# Fitting a minibinder to the helices of FliS

A methionine stands out on this face of FliS, the flagellar export chaperone from Verrucomicrobiota. Its flexible, nonpolar side chain lies one helical turn from a tryptophan, and several residues of an 88-residue starting minibinder gathered around it.

Target sequence: MNPYAKTGSSEPANPYAKASAYKSTSVNTSSPADLVLMLYDGILRFLNNARGGFSIQDPVEYHQTINENLQKAQAIIRELRSSLDVEKSNEFGETMSGLYDYFDRRLQEANMEKKQEPIDEIYDRVMVIRNAWDEMVQREIKGVAAEQQPEPSGEVGTLDLSG

Starting binder: SMSFVERLVELIDIFIKYASPSAREYAEKLKEKIKGSEGDPSKSIQYGLEMLAATPVAIMFAEDEESEEKLEEVFDKVFDLLQEEMKQ

The two are predicted to dock like this:
Amino acid sequence: MNPYAKTGSSEPANPYAKASAYKSTSVNTSSPADLVLMLYDGILRFLNNARGGFSIQDPVEYHQTINENLQKAQAIIRELRSSLDVEKSNEFGETMSGLYDYFDRRLQEANMEKKQEPIDEIYDRVMVIRNAWDEMVQREIKGVAAEQQPEPSGEVGTLDLSG
Amino acid sequence: SMSFVERLVELIDIFIKYASPSAREYAEKLKEKIKGSEGDPSKSIQYGLEMLAATPVAIMFAEDEESEEKLEEVFDKVFDLLQEEMKQ
């Protein structure tokens, strides 16, 4: 049984849910896309903390800070990948899983070798992805809201965008 | 024998054709960035990643099943191109 599907009553929506959920809701949403954005921001925060670790002089703090923050970033990446595993399998889910696997492996390498460069690389790539995701979601949500003009059904949703 | 940039341009044209109207301005601007990045692998990889991230959202908001399927094909191909290019 899919635990995300079983807990569908008031539980957080699947972060990769189809846009039909957005088209049938009001403009103001705590949406699956917001969950993904929050997770990306978490990854970026931990990667930035890990990068800061390379300036630490105390050897114990140096290793601890880098290890712990990379592991936390990797845990979020694995959570994103795990969320795809509970979605119906399709080319989209398989491709995203491969991307997250690449990020996980690069960060593992950075941690094992204590190299900052792979951390900087993945930070920049996640930042690009996060910003593109956010902009696209905002544009698409705005488009759905505009389609909820006073029209009958068929274009999705309510007749009133004021509320 | 097509370059990485030329392949991305081919794919974003498909993206523009099948994405919702709300995505069109974003995609047209990204297309111009991609074209302008020829000869600059750092920039072209960055723009490819932007396209990779934008495509799942376009899939989520696809207006019909055909559009969803076409955008899924675009997404897979962009990933393959990026994977090859980033191995360098």

All structures and binding effects here were predicted, and none was measured. Every replacement was in the binder, and each variant was built on the running best, initially the starting design.

## A53L, V57Y and F61Y

With A53L, V57Y and F61Y, the predicted complex appeared far less stable than the starting one. On binder helix 3, A53 had rested against target I129, V57 against target W133, V137 and that methionine, M136, and F61 against target A19, Y22, E140 and V144. The variant could not be placed reliably. All three side chains grew, so crowding is plausible, though none can be blamed individually.

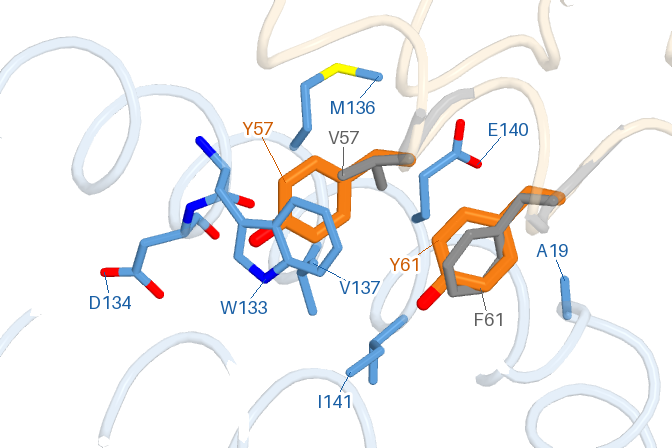
F61Y and V57Y overlaid on the earlier pose near target W133, M136 and E140, with old side chains gray, new ones orange and target residues blue. Here and below, any dashes link polar atoms that lie close in one sampled model; a bond that most other predictions lack is treated as absent in the text.

## F15L

Carrying F15L, the binder was predicted to bind about as well as the running best. Binder F15 only grazed target M136, and leucine made no consistent contact, so there was probably little to lose. The starting design stayed.

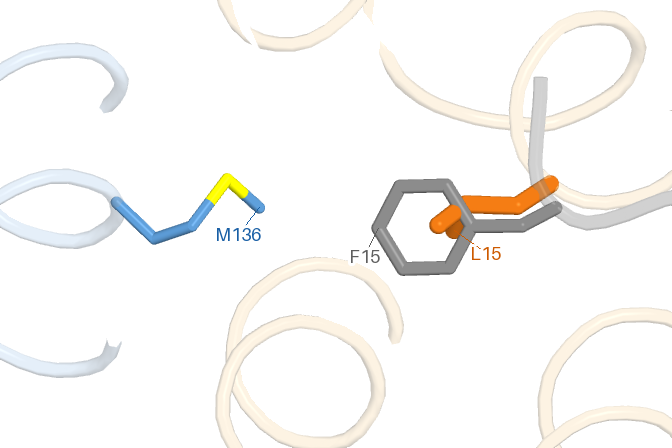
F15L beside target M136.

## E50D and F61A

E50D with F61A was computed to bind far more loosely. Binder E50 had only brushed target V128 and A132, whereas F61 was well packed. No dependable pose emerged. Stripping away the aromatic ring seems the likelier cause, but the replacements were not separated.

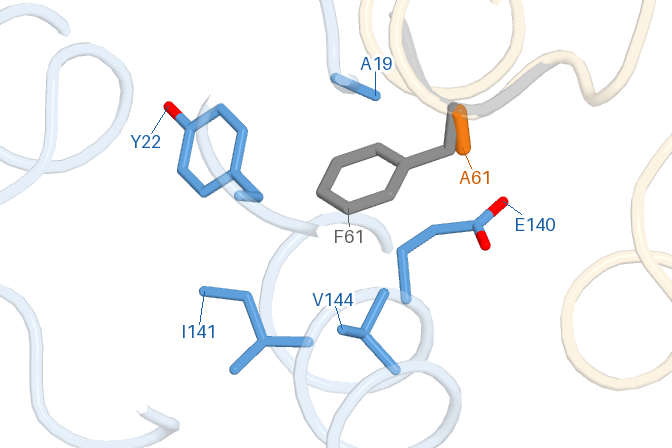
F61A overlaid on the earlier pose, with target A19, Y22, E140 and V144.

## F79R

Relative to the running best, F79R made a much poorer predicted binder. From binder helix 4, F79 had covered target T95, G98 and L99. The arginine variant found no convincing position, presumably because this largely nonpolar patch cannot compensate for burying a charge.

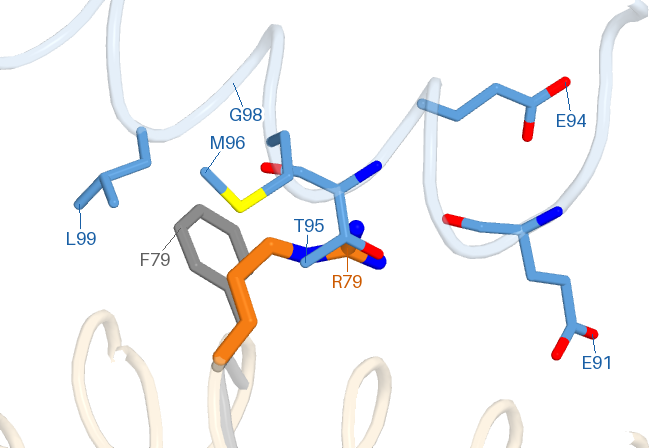
F79R overlaid on the earlier pose, near target T95, G98 and L99.

## Y26M

Y26M left the binder far weaker in the prediction. The ring of Y26, on binder helix 2, had lain across target E135, M136 and R139. Methionine gave no trustworthy pose, which suggests that a flexible hydrophobic chain cannot stand in for a flat ring here.

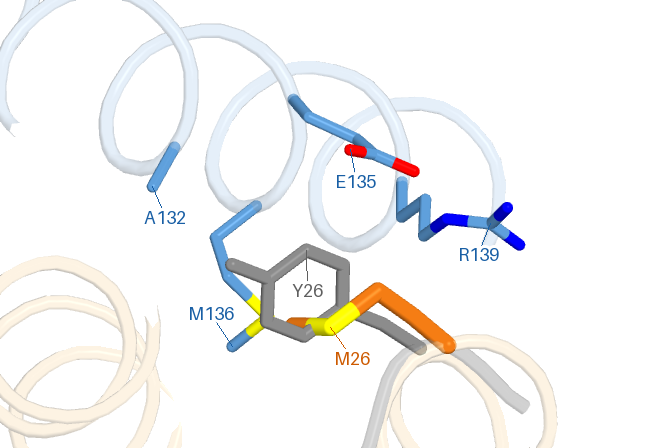
Y26M with target E135, M136 and R139.

## K29M, V57E and M60L

Predicted affinity with K29M, V57E and M60L was severely compromised. Replacing binder K29 removed a positive charge near target R139, which might have helped. However, V57E put an acid where valine had met nonpolar side chains. Binder M60 had also leaned on target Y22 and W133, with a backbone hydrogen bond to target A19. I suspect the acid most, but the pose was uncertain and the effects cannot be separated.

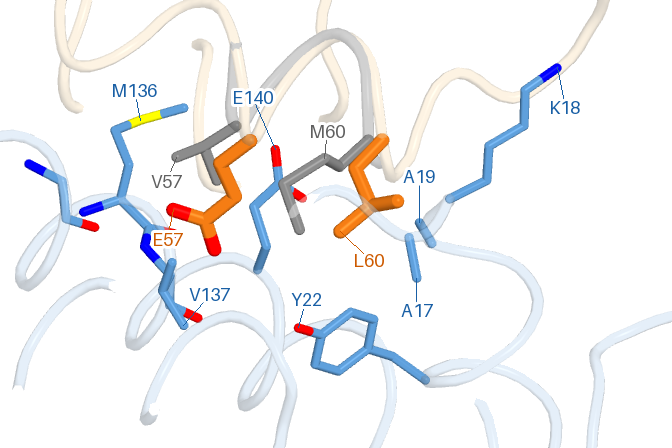
M60L and V57E overlaid on the earlier pose, near target A19, Y22, W133 and M136.

## A58P, E63L and E72D

With A58P, E63L and E72D, the modelled complex appeared much less stable. All three binder positions were peripheral: A58 skimmed target M136 and E140, E63 sat near the like-charged target E147, and E72 skimmed target N90 and E91. Those contacts hardly explain the loss of a reliable pose, although proline may have distorted helix 3.

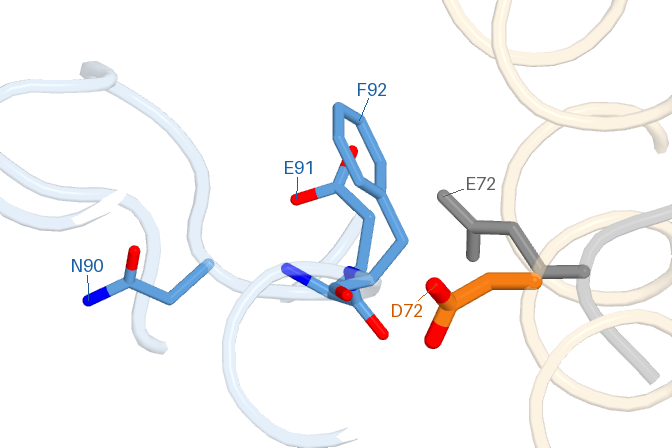
E72D beside target N90, E91 and F92.

## V57L

Carrying V57L alone, the binder was expected to be far weaker. Valine had nestled among target W133, M136 and V137, and leucine yielded no credible arrangement. Since both are hydrophobic, the likely problem was shape, with little room for a longer, differently branched side chain.

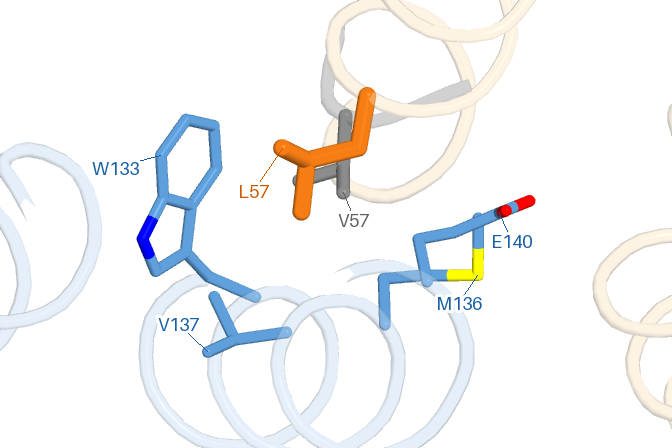
V57L among target W133, M136 and V137.

## Y26W, E72N and F79Y

Y26W, E72N and F79Y gave looser predicted binding. Binder positions 26 and 79 stayed aromatic, yet the variant had no clear placement. Tryptophan may have been too bulky against target M136 and R139, or the new hydroxyl unwelcome near target L99. A contribution from E72N cannot be excluded.

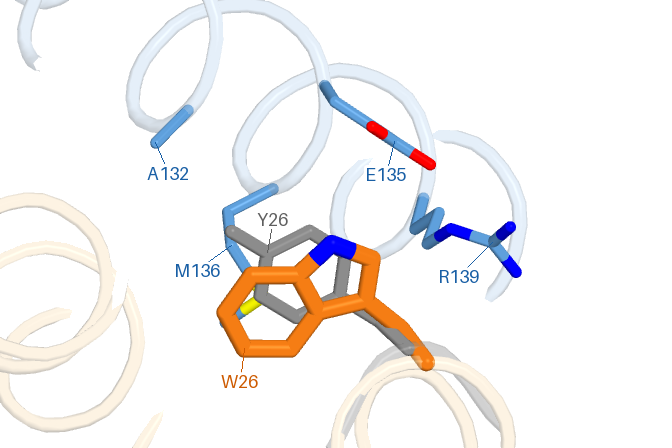
Y26W overlaid on the earlier pose, with target E135, M136 and R139.

## E25M, L52M and D76Y

Against the running best, E25M, L52M and D76Y made a poorer binder in the model. Binder E25 had formed a salt bridge with target R139, L52 had touched target L99, and D76 had hydrogen-bonded to target T95. The new contacts were unresolved, but giving up those polar partnerships could account for the decline.

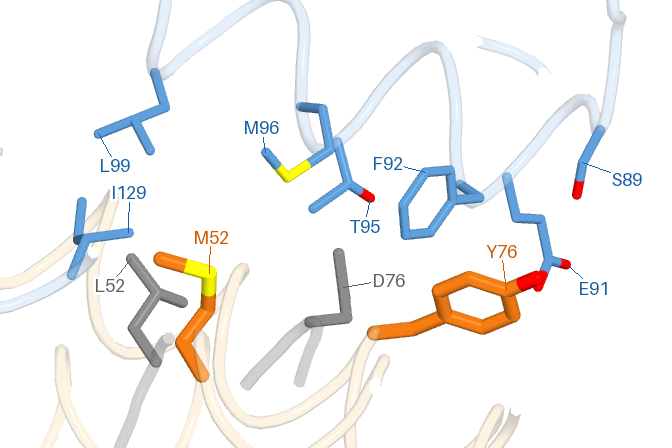
D76Y and L52M near target E91, T95 and L99.

## L52K

L52K left a far weaker predicted binder. Binder L52 had made a hydrophobic contact with target L99, and lysine produced no reliable pose. As with F79R, a charge beside L99 probably cost too much to pull out of water. The starting design was still the running best.

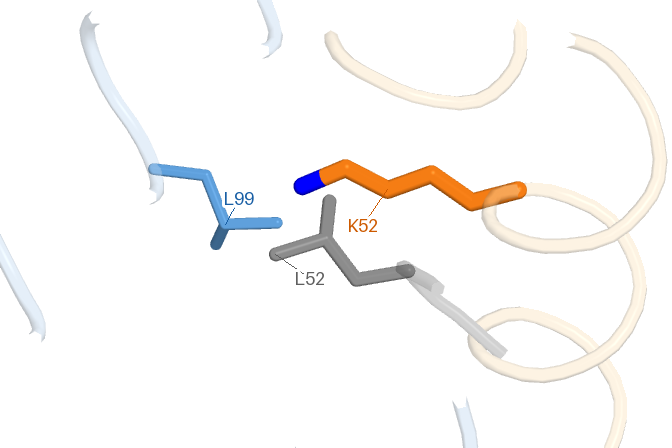
L52K next to target L99.

## Y26F

Predicted affinity improved with Y26F, which became the running best. Phenylalanine lay against target E135, M136 and R139 just as tyrosine had, so the contacts do not explain the gain. Perhaps the ring did the useful work, while the hydroxyl was partly buried without a good partner.

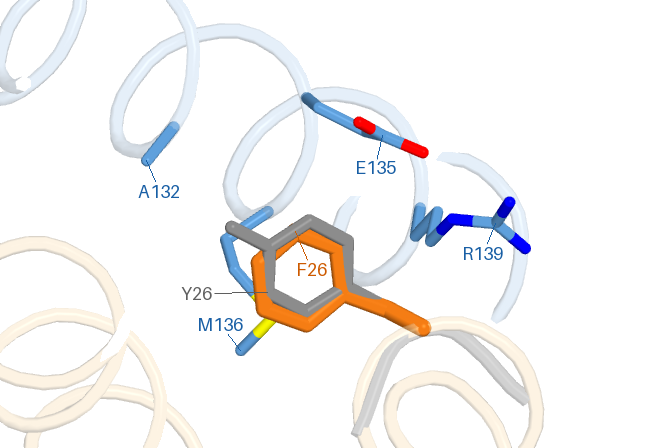
Y26F against target E135, M136 and R139.

## F61Y

With F61Y added, the computed complex appeared less stable than the running best. Tyrosine kept the contacts with target E140 and V144 but lost those with target A19 and Y22. The hydroxyl may have pushed the ring away from that side of the site. Binder F61 was retained.

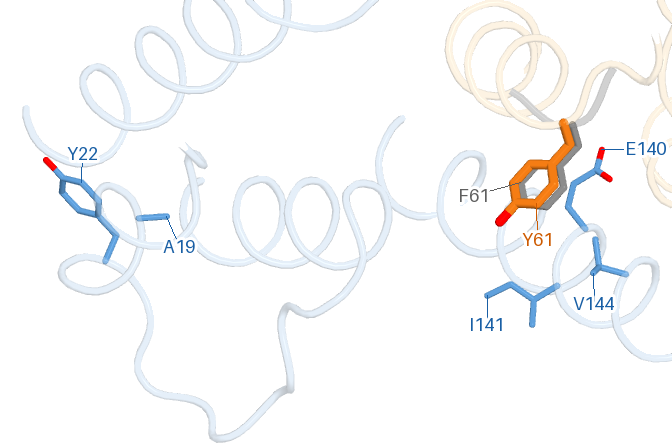
F61Y with target A19, Y22, E140 and V144.

## F15L and F26L

Carrying F15L and F26L, the binder was predicted to be much weaker. It no longer had a dependable pose. F15L had been neutral in the starting design, so suspicion falls on F26L. Like methionine, leucine lacks the flat face that had spanned target E135, M136 and R139.

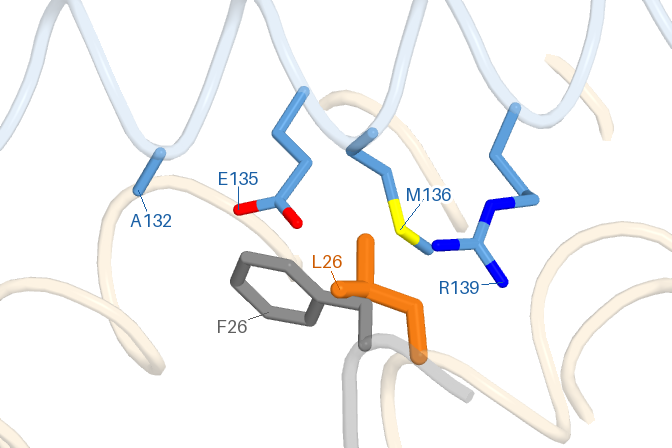
F26L beside target E135, M136 and R139.

## F15Y, F26E and D76T

F15Y, F26E and D76T came out far looser in the prediction. Binder F15 had lightly touched target M136, and D76 had hydrogen-bonded to target T95 despite lying near the acidic target E91. F26E traded a packed ring for a negative charge near target E135. That seems the most damaging change, though it was not isolated and the geometry was uncertain.

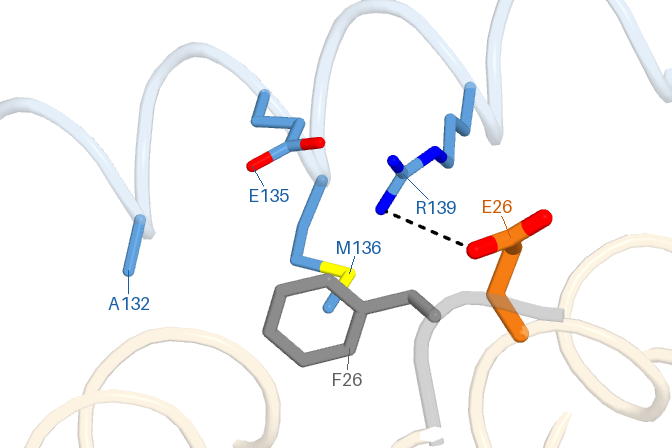
F26E near target E135, M136 and R139.

## A53G, E72K and M86L

Relative to the running best, A53G, E72K and M86L made a far better predicted binder, and all three were carried forward. Binder A53 had pressed on target I129, whereas glycine only skimmed target I129, A132 and W133. Binder E72 had sat near the like-charged target E91, while lysine rested on target F92. Leucine at binder position 86 kept methionine's contact with target R125. Elsewhere, binder E50 lost its packing against target A132.

Relief of charge repulsion is one reasonable explanation, and glycine may also have let the helices settle together. No variant isolated any of the three.

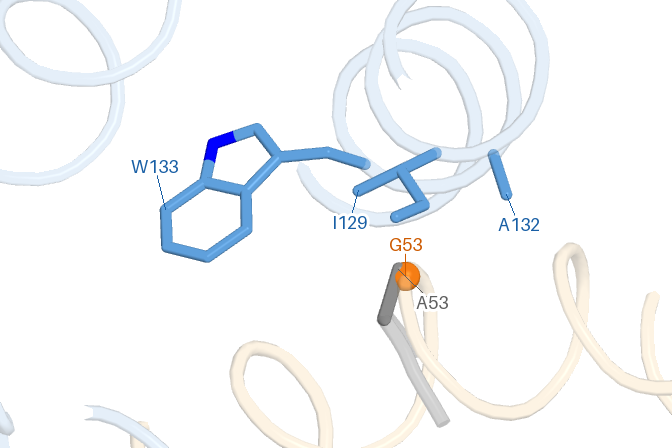
A53G facing target I129, A132 and W133.

## F15E, A54G and D76S

F15E, A54G and D76S left the binder much weaker in the model and were dropped. In the running best, binder F15 and A54 both packed against target M136, which their replacements scarcely reached. Serine at binder position 76 kept the hydrogen bond to target T95 and added one to target E91, and binder F26 gained contact with target A132. Uncovering M136 probably outweighed those gains.

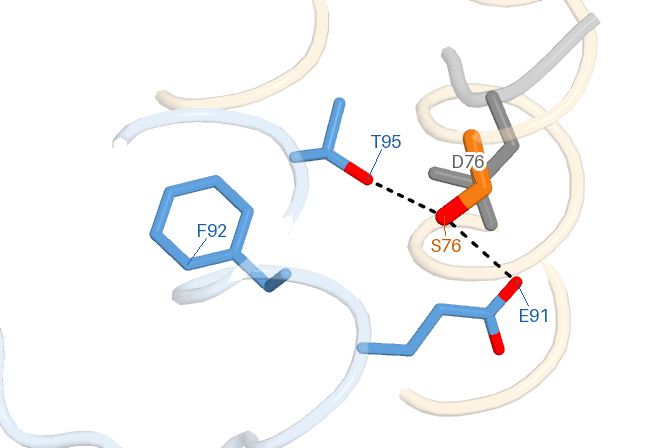
D76S with target E91, F92 and T95.

## L49E and E63K

Computed affinity improved with L49E and E63K, and both were kept. Binder L49 had lain against target R125, V128 and I129. Glutamate retained only R125, but added a salt bridge to it. Binder E63 had been close to the like-charged target E147, while lysine made no persistent contact. Binder L86 also lost its contact with target R125. Better charge matching at either replaced position could explain the gain.

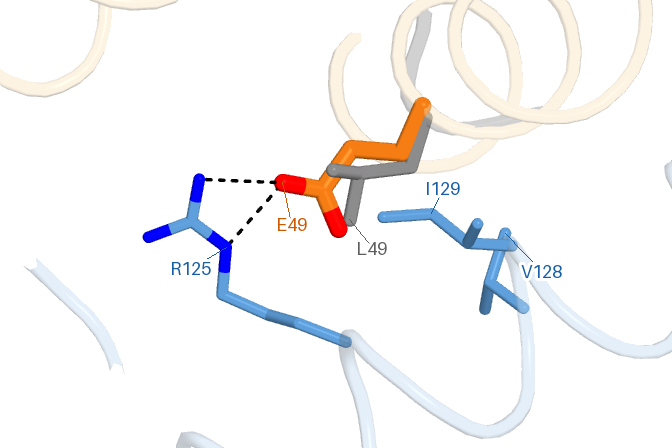
L49E near target R125, V128 and I129.

## What FliS wants from a binder

The best design overall carried Y26F, L49E, A53G, E63K, E72K and M86L. It was predicted to bind far better than the start, with a confidently modelled interface.

Final binder: SMSFVERLVELIDIFIKYASPSAREFAEKLKEKIKGSEGDPSKSIQYGEEMLGATPVAIMFAKDEESEEKLKEVFDKVFDLLQEELKQ

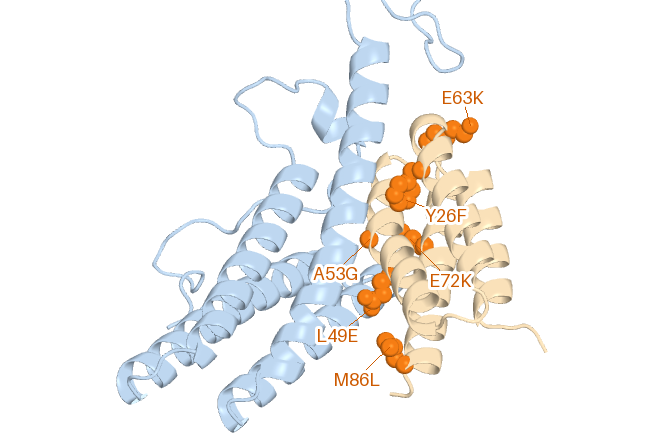
The whole final complex, with the target pale blue, the binder pale orange and side chains that differ from the start as orange spheres.

The predictions favor a closely fitted nonpolar core. Binder F15, A23, F26, A54 and V57 surrounded target M136, while binder P56, V57 and M60 met target W133. Phenylalanine was the best residue tried at binder position 26, and single replacements favored valine over leucine at 57 and phenylalanine over tyrosine at 61. On binder helix 4, the rings of F75 and F79 covered the target patch formed by F92, T95, M96 and L99.

Around that core, the predictions favor complementary polar groups: binder E25 with target R139, binder E49 with target R125, and hydrogen bonds from binder S20 and D76 to target E140 and T95, respectively. Glycine at binder position 53 and lysines at 63 and 72 belonged to improved combinations, so their individual value remains unknown.

The models argue against charges at binder positions 52 and 79, and probably at 26 and 57. They also disfavor losing the ring at 26, adding bulk at 57 and, most likely, thinning the packing around target M136.